The target is a MIP18 family-like domain-containing protein from Sphingobacteriaceae.

Target sequence: MKIDLTKPEASDQLKAVQVLMLVMDPELGINIVDMGLIYDINLTDPSRIVVTMTLSSSYCPMGDSIVHGVEKTLQQQFPQRAIIIELVWDPIWTPDRISEEGKSLLERE

Starting nanobody, numbered sequentially: QVQLVESGGGLVQAGGSLRLSCAASGSSSSINTMGWYRQAPGKQRELVATILSRGNIIYADSVKGRFTISRDNAKNTVYLQMNSLKPEDTAVYYCRHRDIDDDTVTDYWGQGTQVTVSS

The two are predicted to dock like this:
């Protein structure tokens, strides 16, 4: 996900990314941002946050827990905004979406 | 509880192949991952390959194209086919079963099997 640092909402986007790193995928044991599940965070409208995200498969057994974690974490940080989750399956998630930091985290015990 | 038995390790010349197996027994959650880690003397344990519960596979960059992980769910067994082995692949290889039951994550580890690659 790319952030345009010239936009007035960039500071809030960076904050949103930081708090979403608290949401963990239980199968990989890494946060969902480094896993590459977050495709976009739109804060252009000050009344809401629209998160475009995916899961590792359409039959992900932990999917409801992850989506709930996203909503809860963002609602706590941005209590005046409505949190809207757009769960998408295109583009499909693959392990190639894992960040370099995510790969480093997977190697640690 | 899950018990893991690894087999297939040994001594092989560089360029050779080995196939590791890890059979899981006992009581397991239906949501689980299985994979291989390795630890060389004086190094941290590192991921080699893992299969997620829905079939996605993750390889360490150092083994991509040389190693292939596969899983037989009916036998609750995971395999690691290691081709084009190098001396730097020398390590104790550990099977890991990660069991996920109602937000509880439990990792089970095998005893390890030695792989030694000679030049």
């Amino acid at each position: 996900m790319k952030i345009d640092l010239t936009k007035p909402e960039a500071s809030d986007q960076l904050k949103a990314v930081q708090v979403l790193m608290l949401v963990m995928d239980p199968e990989l044991g890494i946060n969902i941002v480094d896993m590459g599940l977050i495709y976009d965070i739109n804060l252009t409208d000050p009344s809401r946050i629209v998160v475009t995200m995916t899961l590792s498969s359409s039959y992900c057994p932990m999917g409801d827990s992850i989506v709930h974690g996203v909503e809860k974490t963002l609602q706590q940080q941005f209590p005046q905004r409505a949190i809207i989750i757009e769960l998408v399956w295109d583009p499909i998630w693959t392990p190639d979406r894992i960040s370099e930091e995510g790969k480093s985290l997977l190697e640690r015990e | 509880q899950v018990q893991l038995v690894e087999s297939g390790g040994g001594l092989v010349q560089a360029g050779g192949s080995l196939r590791l197996s890890c059979a899981a027994s006992g009581s397991s959650s239906s949501i689980n991952t299985m994979g291989w880690y390795r630890q060389a003397p004086g190094k941290q344990r590192e991921l080699v390959a893992t299969i997620l519960s829905r079939g996605n596979i993750i390889y360490a960059d150092s083994v991509k194209g040389r190693f292939t992980i596969s899983r037989d769910n009916a036998k609750n067994t995971v395999y690691l086919q290691m081709n084009s082995l190098k001396p730097e692949d020398t390590a104790v290889y550990y099977c890991r079963h990660r069991d996920i039951d109602d937000d509880t994550v439990t990792d089970y580890w095998g005893q390890g099997t030695q792989v030694t690659v000679s030049s």

All structures and binding outcomes here are computed predictions, not measurements.

## Trial 1

The binder receives T33N, R54S and R98G. In CDR1, T33 rests against target E27. In CDR2, R54 lies on target Y59 and hydrogen-bonds to its backbone, while R98 in CDR3 grazes the target's P26–G29 loop.

The variant scores far below the starting design, which remains the current lead. It has no reliable placement on the target, so the effects of these mutations cannot be separated.

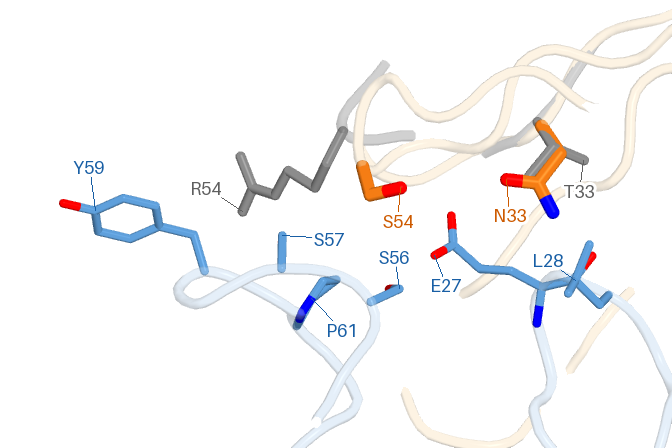
R54S and T33N overlaid on the earlier pose near target E27 and Y59, with old side chains gray, new ones orange and target residues blue. Dashes in these pictures mark polar contacts in a single prediction; some don't hold up in repeat predictions, and the text doesn't count them.

## Trial 2

T33N is paired with I58M. Besides T33's contact with target E27, this affects CDR2's I58, which sits among target L28, P95, I98 and L106.

A much weaker binder is expected, and its pose is uncertain. Flexible methionine may fit that hydrophobic patch less well than branched isoleucine, though T33N could equally be responsible.

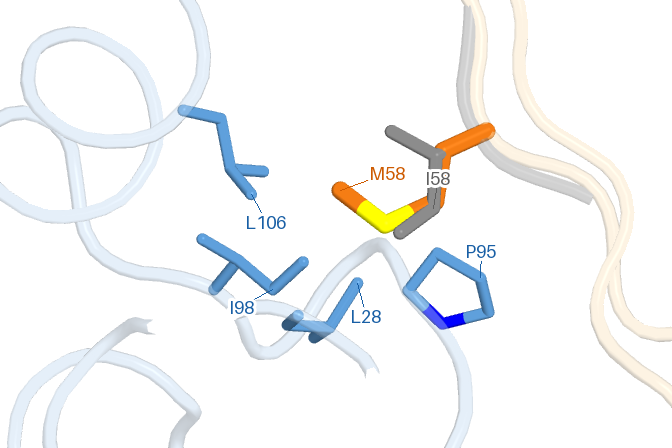
I58M overlaid on the earlier pose among target L28, P95, I98 and L106.

## Trial 3

N32D and T33L alter neighboring CDR1 residues: N32 brushes target E27, and T33 leans on it.

This design scores below the current lead and finds no dependable pose. Aspartate might repel E27, and leucine removes a hydroxyl that could pair with it.

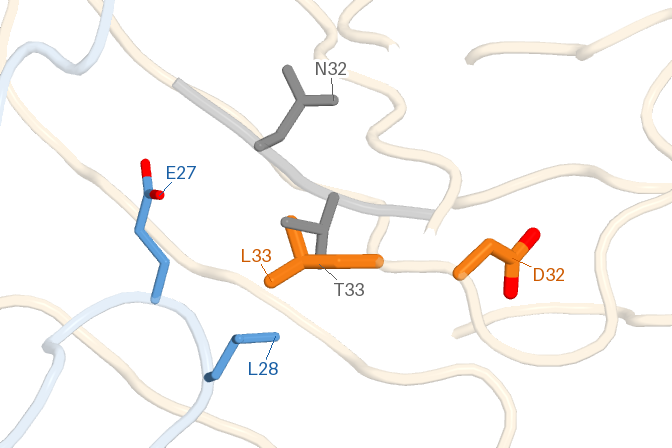
T33L and N32D beside target E27 and L28.

## Trial 4

CDR2 takes L52F, N56S and I58T. L52 touches target E27 and L28, N56 meets target W93 and hydrogen-bonds to the backbone of target S56, and I58 covers the hydrophobic patch.

The result falls far below the current lead, with no clear binding mode. Smaller, polar threonine may cover the patch poorly, but that is only one candidate explanation.

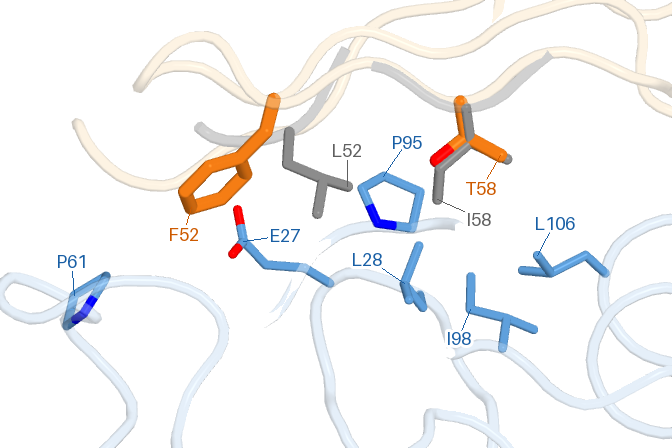
I58T and L52F overlaid on the earlier pose near target E27, L28, P95 and L106.

## Trial 5

Next come R54K and I57T. R54 contacts both the side chain and backbone of target Y59, whereas the binder's I57 only skims target P95.

The variant is predicted to bind much more weakly, and its placement is unresolved. Lysine preserves the positive charge, so keeping that charge is not enough to protect this pair.

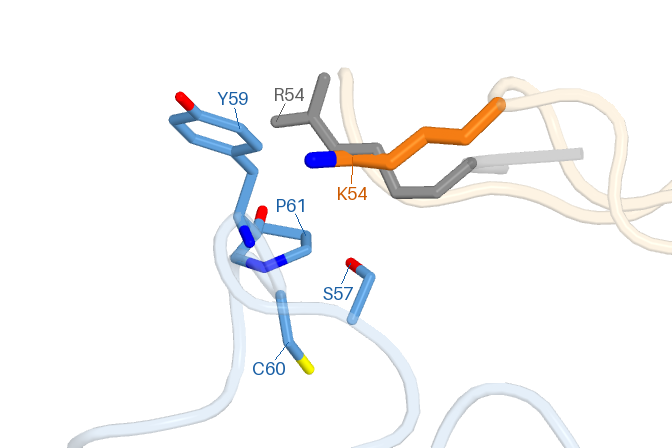
R54K overlaid on the earlier pose beside target S57, Y59, C60 and P61.

## Trial 6

L52Q changes the leucine against target E27 and L28. D103Y changes a CDR3 residue in faint contact with target M62 and S65.

Together they score far below the current lead and yield no trustworthy pose. A polar amide may be a poor partner for target L28, although the tyrosine's role is unknown.

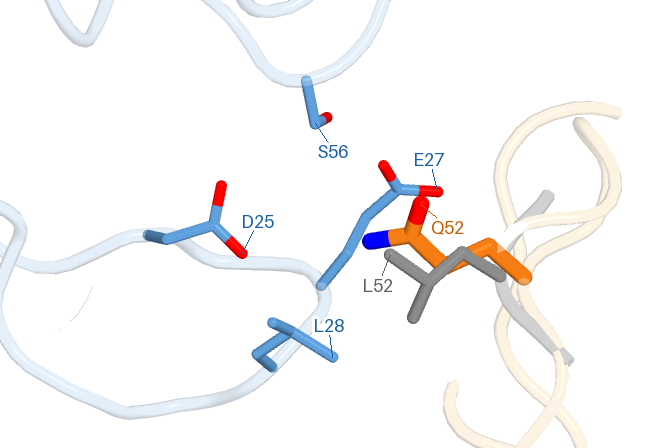
L52Q near target D25, E27, L28 and S56.

## Trial 7

L52M is combined with D101R. L52 lies against target E27 and L28, while D101 in CDR3 has no persistent target contact.

This design is expected to be a much stronger binder and becomes the current lead. M52 keeps leucine's partners, and the binder's T33 now hydrogen-bonds to E27's side chain and backbone. R101 makes no lasting contact either, but reversing the charge may suit an acidic target. Neither mutation is tested alone.

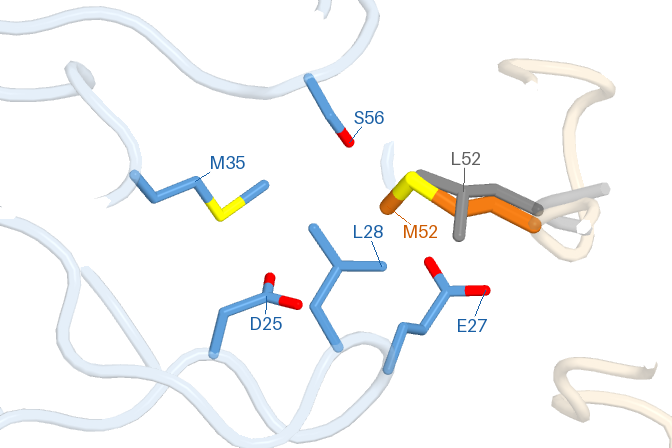
L52M near target E27, L28 and M35.

## Trial 8

The mutations are I31N, M52L and N56W. I31 in CDR1 touches target P61, M52 meets target E27 and L28, and N56 contacts target W93 and the backbone of target S56.

The variant scores below the current lead. N31 and L52 keep those partners, and W56 additionally reaches target T94 and P95. However, the binder's T33 loses its hydrogen bonds to E27, and its I58 leaves target I98. The bulky tryptophan may be nudging its neighbor off the patch.

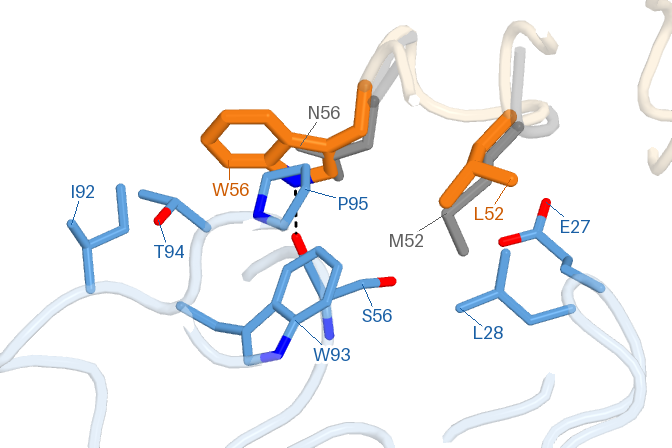
N56W and M52L near target E27, L28, W93 and P95.

## Trial 9

M52L returns with I31H and D102Y. M52 sits by target E27 and L28, I31 by target P61, and CDR3's D102 just reaches target M62.

A stronger binder is expected, and all three mutations enter the current lead. H31 spreads across target E27, C60 and P61, Y102 also settles against P61, and L52 adds target W93. Flat rings often sit well against proline, which may outweigh the loss of T33's hydrogen bonds and a close approach between binder D61 and target E107, both acidic.

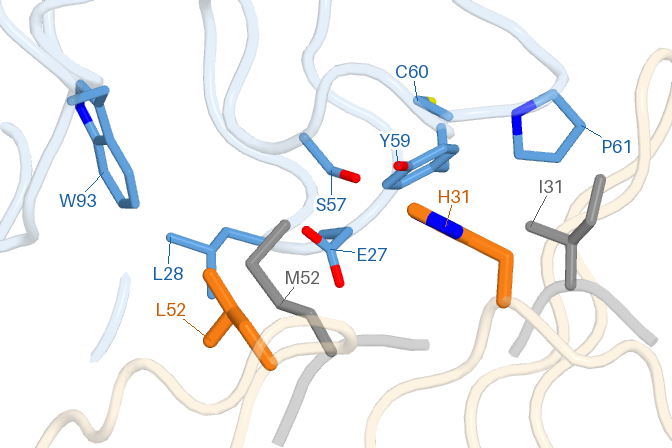
M52L and I31H near target E27, L28, C60, P61 and W93.

## Trial 10

L52F and Y102D replace the leucine touching target E27, L28 and W93 and the tyrosine against target P61.

The pair scores far below the current lead. D102 still touches P61, and F52 extends to target M35. The binder's H31 gains a hydrogen bond to E27, but its S53 loses both backbone and side-chain bonds to that residue. The larger ring at 52 may displace S53.

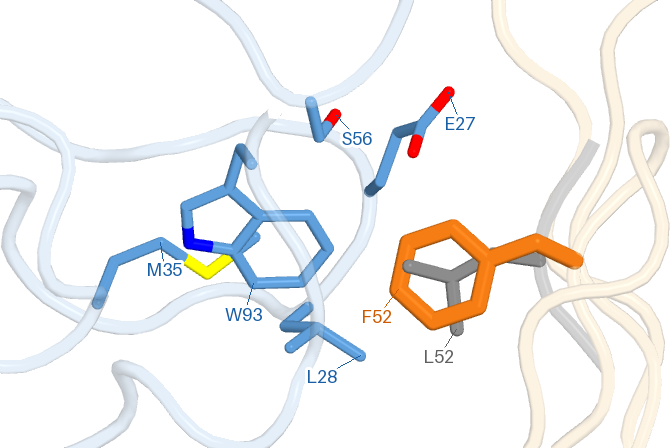
L52F among target E27, L28, M35 and W93.

## Trial 11

M34W changes a CDR1 residue with no regular target contact. R54E changes one that now lies along target S57 and Y59.

This variant scores above the current lead and replaces it. E54 gives up Y59 but hydrogen-bonds to S57, whose hydroxyl is a natural partner for a carboxylate. The binder's R98 loses a bond to the backbone of target P26. W34 stays off the interface and might support the loop from within, so the credit cannot be assigned.

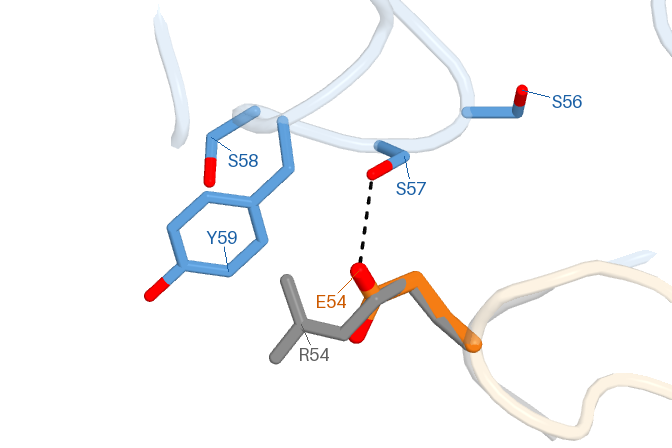
R54E beside target S56, S57, S58 and Y59.

## Trial 12

L52F is tried with I58L. L52 contacts target E27, L28 and W93, and I58 spans target L28, P95, I98 and L106.

Predicted binding is far weaker than the current lead's. L58 retains only P95. F52 again reaches target M35, while the binder's S53 loses its backbone bond to E27 and its T33 and Y37 lose target E27 and E109, respectively. Both substitutions are hydrophobic, so shape is the likelier problem.

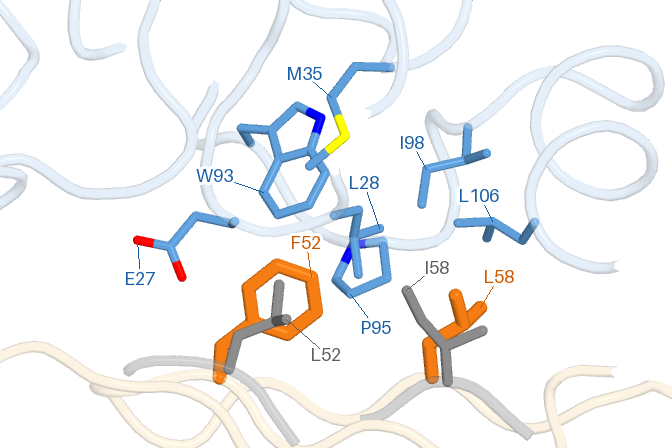
L52F and I58L near target L28, M35, W93, P95 and L106.

## Trial 13

I57F and R98F introduce aromatic rings. I57 is only lightly in touch with target P95, but R98 now lies against target E27 and hydrogen-bonds to its backbone.

The design scores far below the current lead and cannot be placed reliably. Phenylalanine offers neither a side-chain hydrogen bond donor nor a positive charge for this acidic loop, which may explain part of the drop.

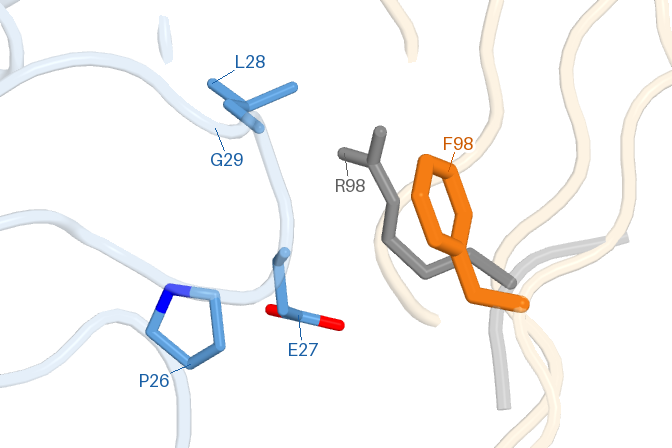
R98F overlaid on the earlier pose beside target P26, E27, L28 and G29.

## Trial 14

The binder takes H31Y, T33D and Y102E. H31 touches target C60 and P61, T33 touches target E27, and Y102 rests on P61.

It is expected to be a much weaker binder, with no well-defined pose. D33 would put negative charge beside E27, and E102 removes a ring from P61. Either could hurt, as could the larger Y31.

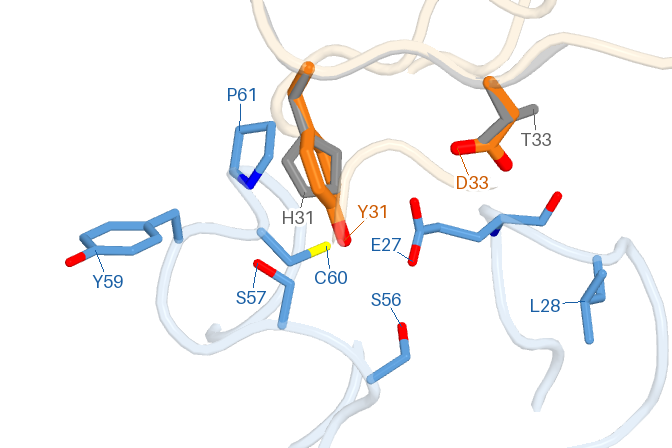
H31Y and T33D overlaid on the earlier pose near target E27, C60 and P61.

## Trial 15

L52F is joined by Y102F. L52 nestles against target E27, L28 and W93, and Y102 against target P61.

The outcome is a score below the current lead. F102 keeps P61 and F52 adds target M35, but binder L47 leaves target L106. Once more, S53's hydrogen bonds to E27 vanish as H31 gains one, a pattern that points to F52. The drop is milder than with Y102D, suggesting that a ring helps at 102, though the backgrounds differ.

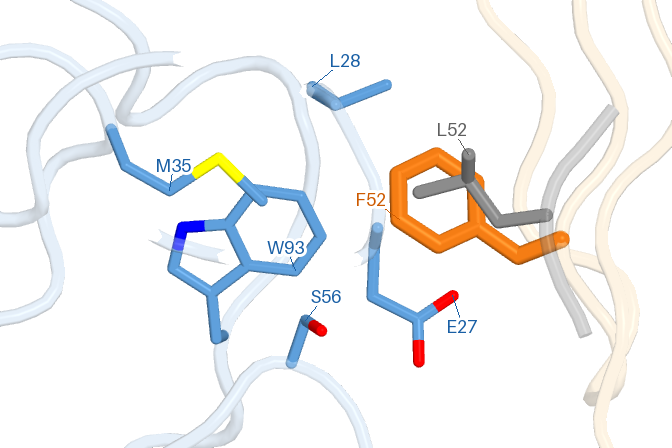
L52F near target E27, L28, M35 and W93.

## Trial 16

E54N and I100R alter the glutamate hydrogen-bonded to target S57 and a CDR3 isoleucine that touches target P26, E27, P61 and M62.

This variant scores far below the current lead, and its position on the target is uncertain. Arginine may be too long and polar for that largely hydrophobic site, while shorter asparagine may miss S57.

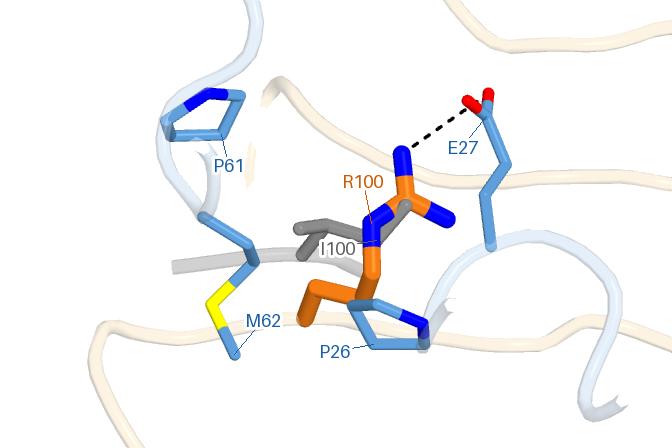
I100R among target P26, E27, P61 and M62.

## What the predictions favor

The best design comes from trial 11. It carries I31H, M34W, R54E, D101R and D102Y, has a confidently modelled interface, and is expected to be a much stronger binder than the start.

Final sequence: QVQLVESGGGLVQAGGSLRLSCAASGSSSSHNTWGWYRQAPGKQRELVATILSEGNIIYADSVKGRFTISRDNAKNTVYLQMNSLKPEDTAVYYCRHRDIRYDTVTDYWGQGTQVTVSS

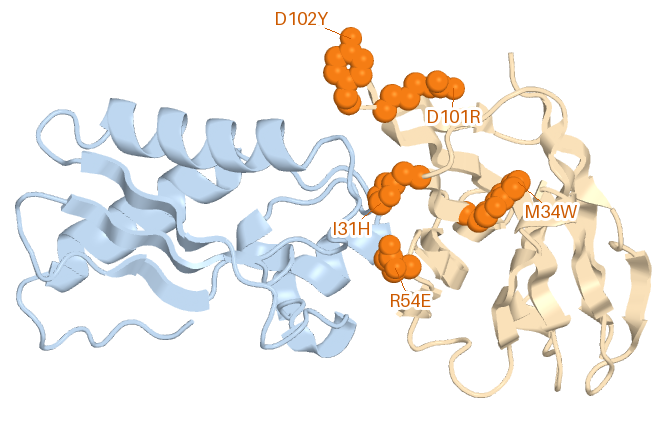
The final complex, with the target pale blue, the binder pale orange and side chains that differ from the start as orange spheres.

Target E27 is central. The predictions favor surrounding it with hydrogen bond donors from binder S53 and R98, with small T33 alongside. Every variant replacing T33 or R98 fares worse, though always with other mutations present.

Target L28 and W93 suit leucine at binder position 52, and methionine also works against L28. The patch of target L28, P95, I98 and L106 favors isoleucine at 58, with framework L47 also covering L106.

Around target P61, the predictions favor rings at binder positions 31 and 102, as histidine and tyrosine, and hydrophobic I100 reaching target P26 and M62. Glutamate at 54 suits target S57. R101 and W34 arrive in improved designs, but contacts do not explain their roles.

The changes to avoid appear to be phenylalanine or glutamine at 52, tryptophan at 56, reshaping I58, acidic residues at 32, 33 or 102, and arginine at 100. Extra contacts from a larger side chain seem not to pay when they disturb the hydrogen bonds to target E27.